# Side-chain replacements in a minibinder against chorismate lyase

The target was chorismate lyase from Pseudonocardiaceae.

Target sequence: MIHTKPVTDEYTARADRLARAIRISPRFLDTLTWWCGFPLRRVPRQPDVVHAVTEDEGLLLNLPMGWEVLRRDGYLVPALGEPEPLAAITSLLYLPRLCLTSGQLAELHAGHVTVGVLTDAPRATHYVAYLGTTPGDGVPALRSRATLSPGGQPAVLVEEIVFWHVLTARAPQFLPHARPSAAAR

Starting binder sequence: MKKRRTMKFNFKVPKEYAEEFIEVRGEDPNTKVEPIGTNDAEVGVDVTVTRTVDDDDDDADEYLEDADD

The predicted pose of the binder on its target:
Amino acid sequence: MIHTKPVTDEYTARADRLARAIRISPRFLDTLTWWCGFPLRRVPRQPDVVHAVTEDEGLLLNLPMGWEVLRRDGYLVPALGEPEPLAAITSLLYLPRLCLTSGQLAELHAGHVTVGVLTDAPRATHYVAYLGTTPGDGVPALRSRATLSPGGQPAVLVEEIVFWHVLTARAPQFLPHARPSAAAR
Amino acid sequence: MKKRRTMKFNFKVPKEYAEEFIEVRGEDPNTKVEPIGTNDAEVGVDVTVTRTVDDDDDDADEYLEDADD
């Protein structure tokens, strides 16, 4: 049996609220932790690889097209219990601008932390998009793109996917502003 | 039997977003948002979130806290 849920006004309101929260947040992990109400951890999705930036990626990172960055793919899962994916993060790191210490670099390569935890770099969110998908296991609901800019220079380009489970099962209990209201007309 | 779980967060929020950050998080009636300090660039914000947990079947110390006095 395929376990999908119909889209409701409540789910749409939750999506809008979470998108607003992500858009203005200094850190994606902290926002998702607040939303879910429990600690999260990163697990690697794939091994880190060297990636040559595209033209568009280079414009966002202020790098020439074809320059090499480190691509990291990971999930955010609950820190305890079932490691259900809540979000997926793809990040492109230009390590020379990150200026990580040896200890920070070792922590990065261990794979259990996001780069945003390792650096106190300003985040600029470029967009948060509601994807208009039908709710279901492992189905993306929101996508965000942001850059992290230590010292004013972009060093990380990140794409973040929030899965529908976050909206359907992990949302804060919102009363009465979690739902569209006829009285609001 | 239902329990209340309280979690606390500290965010460091750039000043240009601080008012909206407080507004957005505070729209949840189970979230309490308290600015606790500021410097030239950032506002420290304590966020307290309360969740209702069905039954008491886990012993998750870091997720449980005494109810408000």

All structures and binding effects were computed, with a model scoring each interface, and none was measured.

## Trial 1: Y63->D

Y63->D left predicted binding essentially unchanged, and the starting design remained the current lead. The binder's loop tyrosine had rested against target P39 and L80, whereas aspartate found no consistent partner. That peripheral contact appeared dispensable.

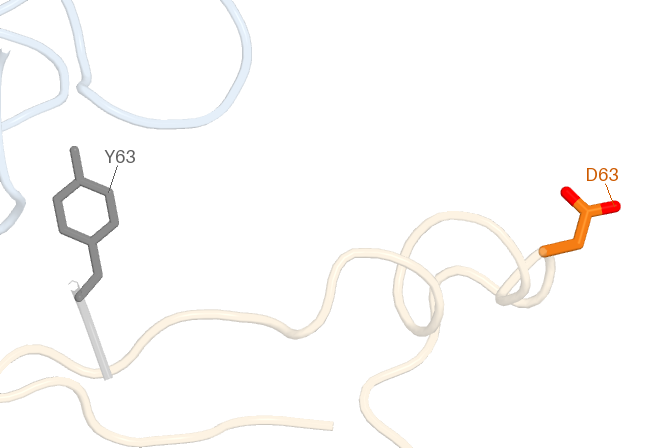
Y63->D, with the old binder overlaid on the new pose and no target residue near enough to draw; close-ups show the old side chain in gray, the new in orange and target residues in blue. Each close-up shows one of several predicted models, with close polar atoms joined by dashes; the text follows the consensus of the predictions, so the two can differ.

## Trial 2: D28->P

D28->P was inferior by the score and was dropped. The aspartate, in the loop after the binder's helix, had lain against target P172. The variant could not be placed reliably, so contacts offered no explanation, though proline may have restricted the loop's shape.

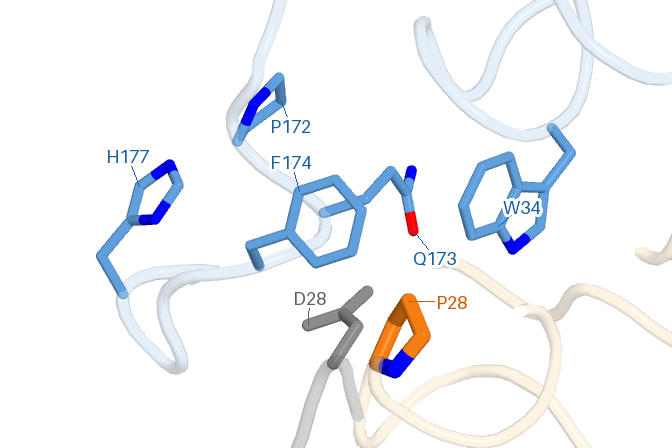
D28->P beside target W34, P172, Q173 and F174.

## Trial 3: V24->L

V24->L came out ahead in the prediction and became the current lead. On the binder's helix, valine had touched target R20, A21 and I24; leucine kept to R20 and A21. Binder R51 traded its hydrogen bond to the target's W34 backbone for one to C36, and binder E27 lost its salt bridge to target R20. These changes did not clearly explain the gain, but the longer hydrophobic side chain may have fitted the target's helix better.

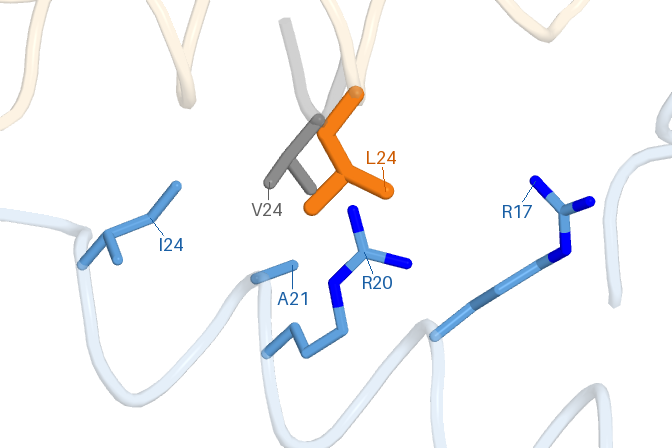
V24->L with target R17, R20, A21 and I24.

## Trial 4: F21->L

F21->L was predicted to diminish binding sharply and was rejected. This phenylalanine on the binder's helix had only grazed target I24 and S25, yet with leucine the model found no dependable binding arrangement. The ring might have supported the binder's own fold.

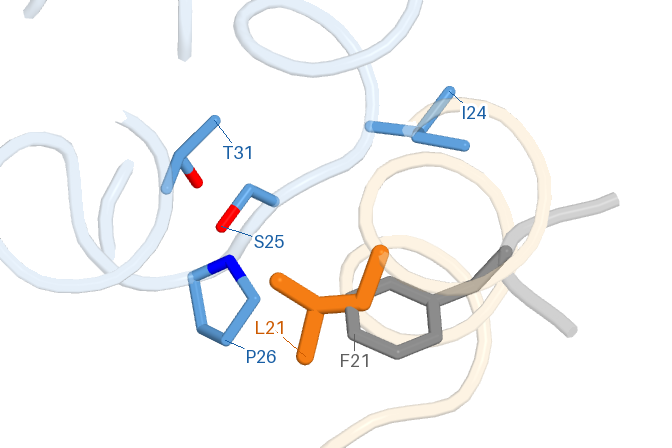
F21->L, overlaid on the earlier design's pose, near target I24, S25, P26 and T31.

## Trial 5: F11->L

F11->L fell behind the current lead in the prediction. On the binder's first strand, F11 had leaned on target P26 and D30, and the variant's placement was uncertain. Aromatic rings pair well with proline, and leucine perhaps could not supply the same flat surface.

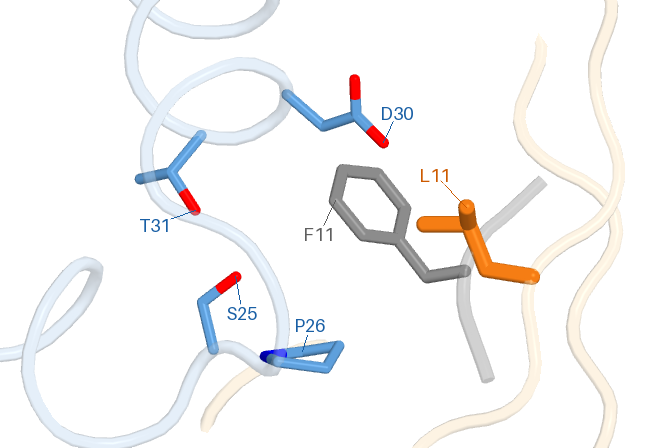
F11->L, overlaid on the earlier design's pose, near target S25, P26, D30 and T31.

## Trial 6: R25->F

R25->F was far superior by the score, and the design carrying V24->L/R25->F became the current lead. The arginine on the binder's helix had hydrogen-bonded to target T31 and touched W34. Phenylalanine gave up that bond and settled against target A21 and W34.

The binder shifted, bringing its F21 firmly against target I24 and S25 and its F9 against target D30, while binder R51 lost its bond to the target's C36 backbone. A patch lined by alanine and tryptophan probably suited a nonpolar ring better than a charged group, which is costly to pull out of water.

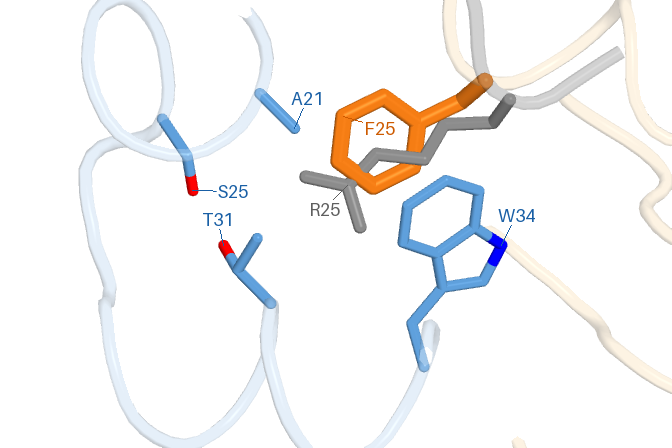
R25->F among target A21, S25, T31 and W34.

## Trial 7: F21->L

F21->L, now made on the new lead, again came out far behind in the prediction and was discarded. Leucine retained the contact with target I24 but lost S25. The binder moved, its N10 backbone bonding to target R27 and its E27 and D28 meeting target F174 and P172, respectively. These additions did not compensate, suggesting that the ring helped seat the helix.

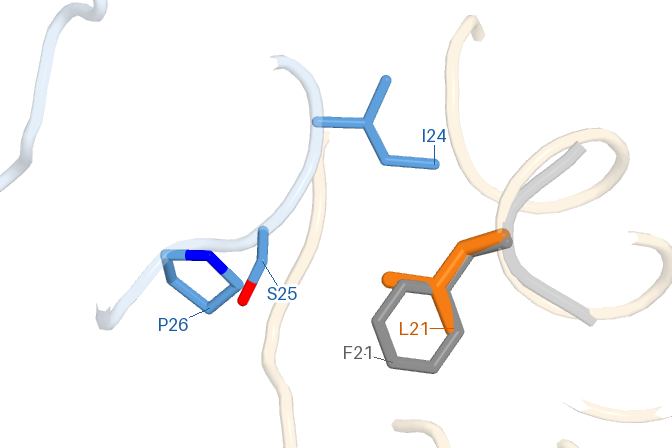
F21->L next to target I24, S25 and P26.

## Trial 8: K12->M

K12->M made no appreciable difference to the score, so the current lead stood. Lysine on the binder's first strand had formed a salt bridge with target D120, while methionine merely brushed target P26. The charge pair seemed to contribute little, as is common where water competes for both partners.

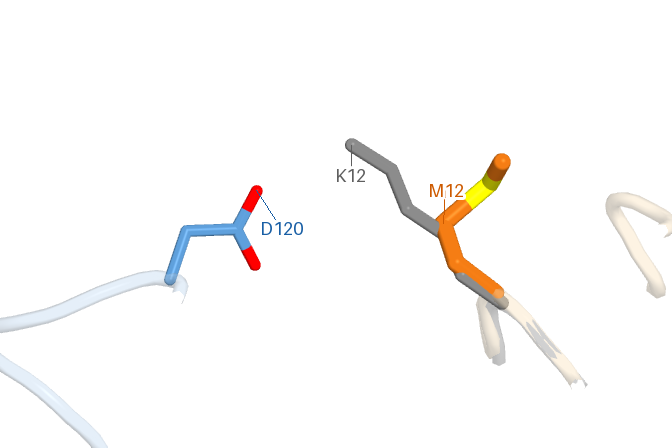
K12->M and target D120.

## Trial 9: K12->H

K12->H also finished about level in the prediction and was not adopted. Histidine replaced the salt bridge with faint contacts to target P26 and D120, further evidence that this position did not need a full positive charge.

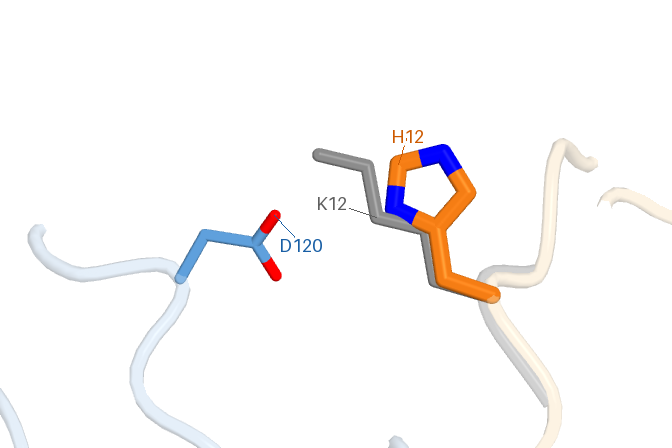
K12->H and target D120.

## Trial 10: R5->K

R5->K was predicted to diminish binding and was set aside. Arginine on the binder's first strand had lain against target F38, but lysine made no lasting contact. Binder R51 also exchanged its bond to the target's W34 backbone for one to G37 and lost touch with P172. Since the charge was preserved, arginine's reach and flat guanidinium group were the likelier assets beside an aromatic ring.

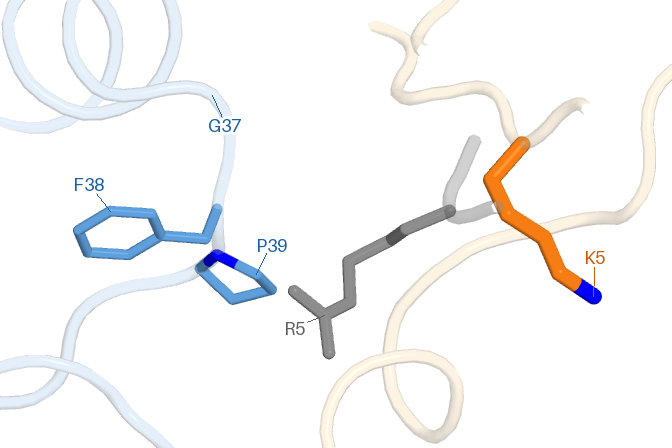
R5->K near target G37, F38 and P39.

## Trial 11: P29->I

With P29->I, the score was about the same, and the current lead was retained. Both residues at this binder loop position touched target L175. A shift in pose brought binder D28 against target P172, without evident benefit. Either nonpolar side chain appeared adequate.

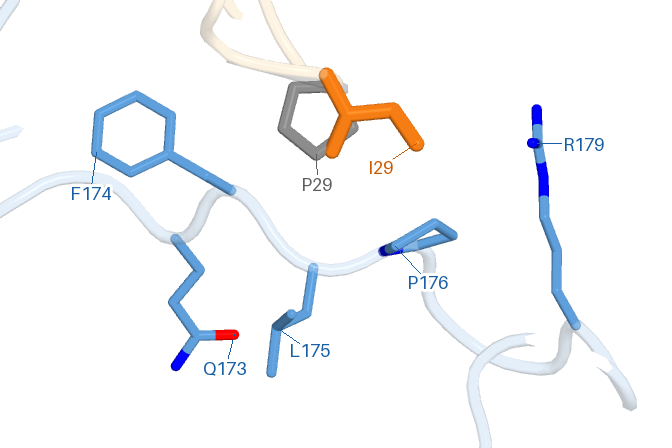
P29->I alongside target Q173, F174, L175 and P176.

## Trial 12: R51->K

R51->K proved inferior by the score and was not kept. From the binder's third strand, arginine had hydrogen-bonded to the backbone of target W34 and W35 and contacted G37 and P172. In a shifted pose, lysine bonded to the G37 backbone and touched only that residue. Arginine's spread of hydrogen-bond donors probably matched the backbone carbonyls at this helix end better than lysine's compact amino group.

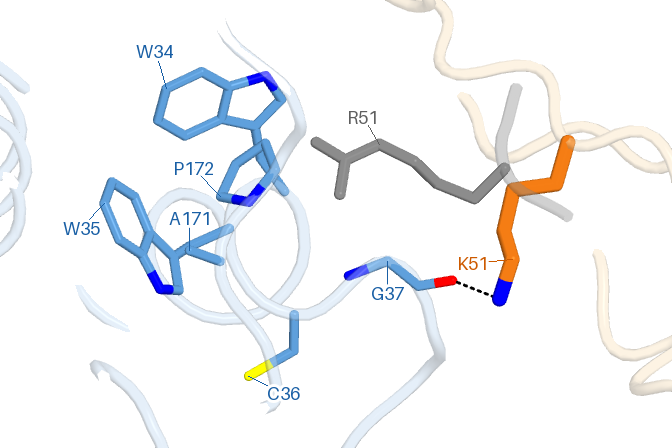
R51->K with target W34, W35, C36, G37 and P172.

## Trial 13: V47->H

V47->H came out far behind in the prediction, leaving the current lead in place. Valine on the binder's third strand had scarcely reached target W34, and histidine made fuller contact with it. That contact did not explain the loss; a larger, polar ring may have disturbed the binder's packing near the tryptophan.

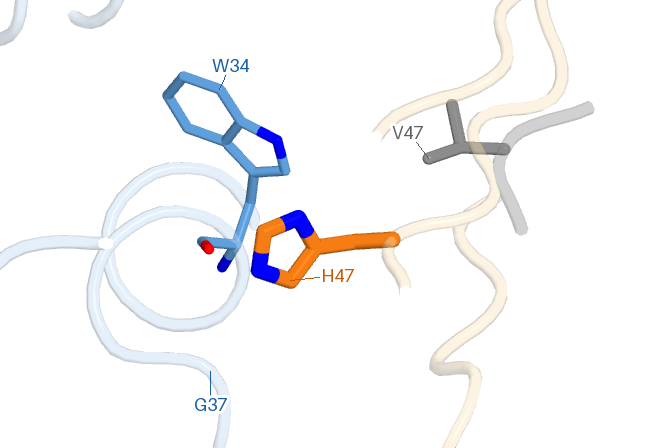
V47->H, with the old binder overlaid on the new pose, near target W34 and G37.

## Trial 14: Y17->W

Y17->W was predicted to diminish binding greatly and was rejected. Both side chains reached from the binder's helix to target I24, so the contacts gave no clear cause. The indole may have been too bulky for the site.

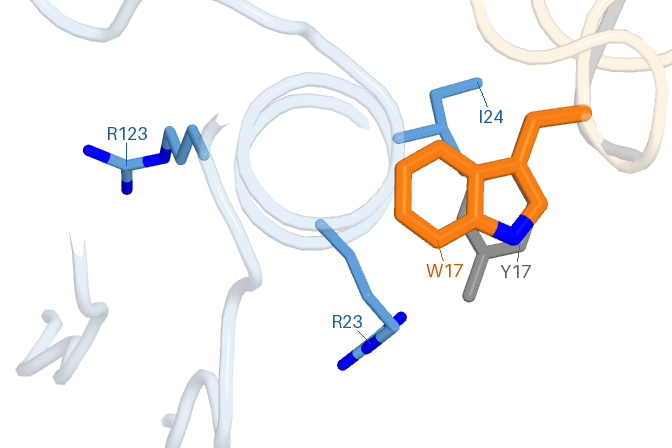
Y17->W beside target R23, I24 and R123.

## Trial 15: Y17->F

Y17->F was on a par with the current lead by the score and was not carried forward. Phenylalanine preserved the contact with target I24. Taken with the tryptophan result, this suggested that ring size mattered and the hydroxyl did not.

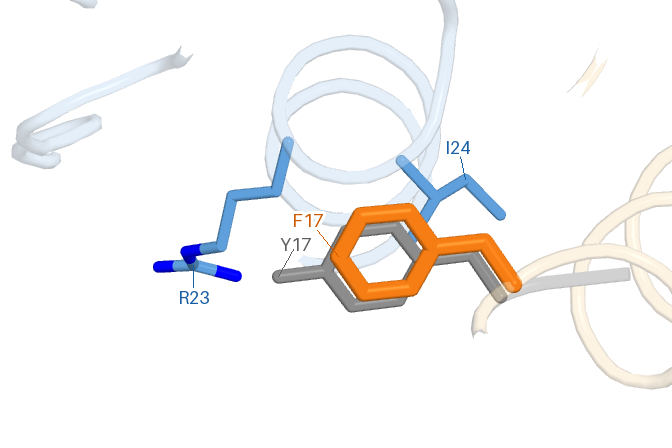
Y17->F beside target R23 and I24.

## Trial 16: F9->Y

F9->Y was markedly inferior by the score and was dropped. On the binder's first strand, phenylalanine had nestled against target D30, T33 and W34; tyrosine lost W34. As the pose shifted, binder M7 parted from target T33, V49 from W34, and R51 from P172. The added hydroxyl presumably did not fit this close, largely nonpolar contact and displaced the sheet.

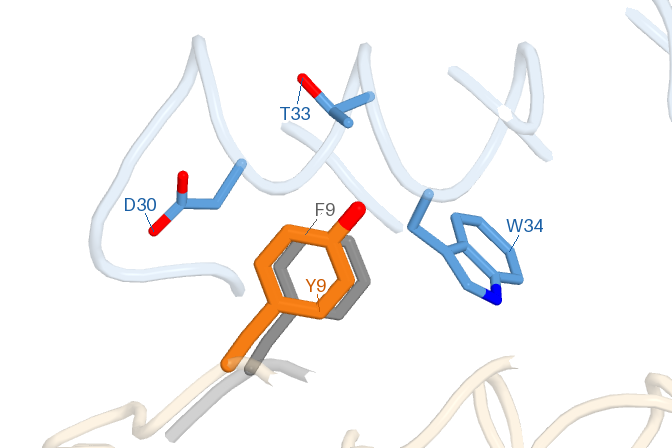
F9->Y among target D30, T33 and W34.

## Trial 17: D28->E

D28->E finished well behind in the prediction and was not adopted. The binder's loop aspartate had touched target F174. Glutamate instead formed a salt bridge with target R17, which also bonded to the binder's L24 backbone. The pose moved, and target W34 lost its hydrogen bonds with binder T31 and R51 and its contact with V49. The longer side chain may have drawn the binder toward R17 at the expense of more valuable interactions.

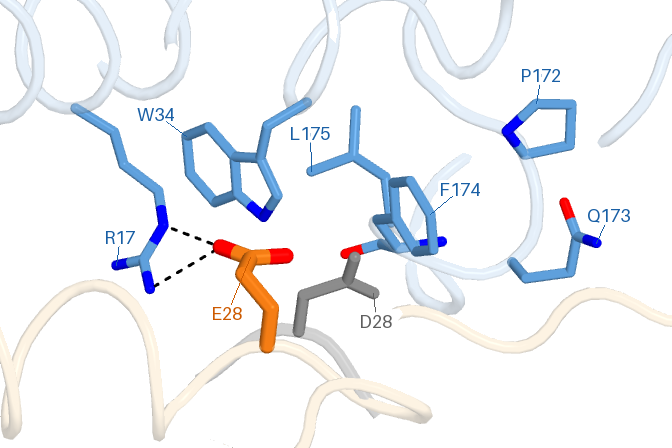
D28->E with target R17, W34, P172 and F174.

## The final design

The best design carried V24->L/R25->F. It was far superior to the start by the score, and its interface was predicted with confidence.

Final binder sequence: MKKRRTMKFNFKVPKEYAEEFIELFGEDPNTKVEPIGTNDAEVGVDVTVTRTVDDDDDDADEYLEDADD

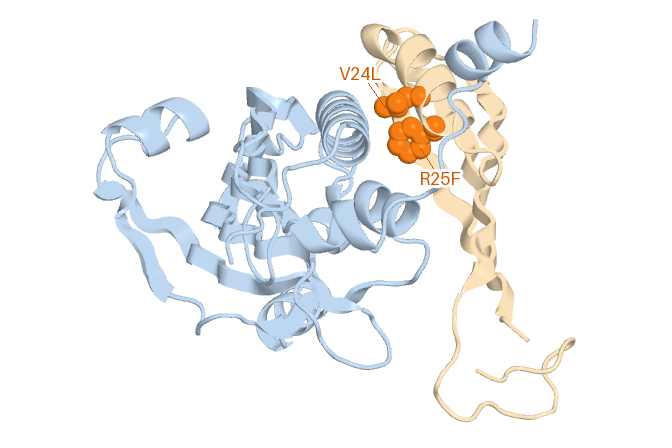
The final complex, with the target in pale blue, the binder in pale orange and the side chains that differ from the start as orange spheres.

## What the predictions favored for this target

The predictions favored a hydrophobic helix face against target A21, I24 and W34: leucine at binder position 24, phenylalanine at 21 and 25, and tyrosine or phenylalanine at 17. On the binder's first strand, they favored phenylalanine at 9, against target W34, and at 11, against target P26.

Target W34 appeared central, meeting binder F9, F25 and V49 and hydrogen-bonding with T31 and R51. Arginine was preferred to lysine at binder position 51, for the target's backbone, and at 5, for target F38. Aspartate fared best of the residues tried at 28, while binder positions 12, 29 and 63 tolerated the replacements tested.

The predictions argued against shrinking binder F11 or F21 to leucine, adding a hydroxyl at 9, or placing tryptophan at 17 or histidine at 47. They also discouraged gaining a peripheral salt bridge at the cost of the contacts around target W34.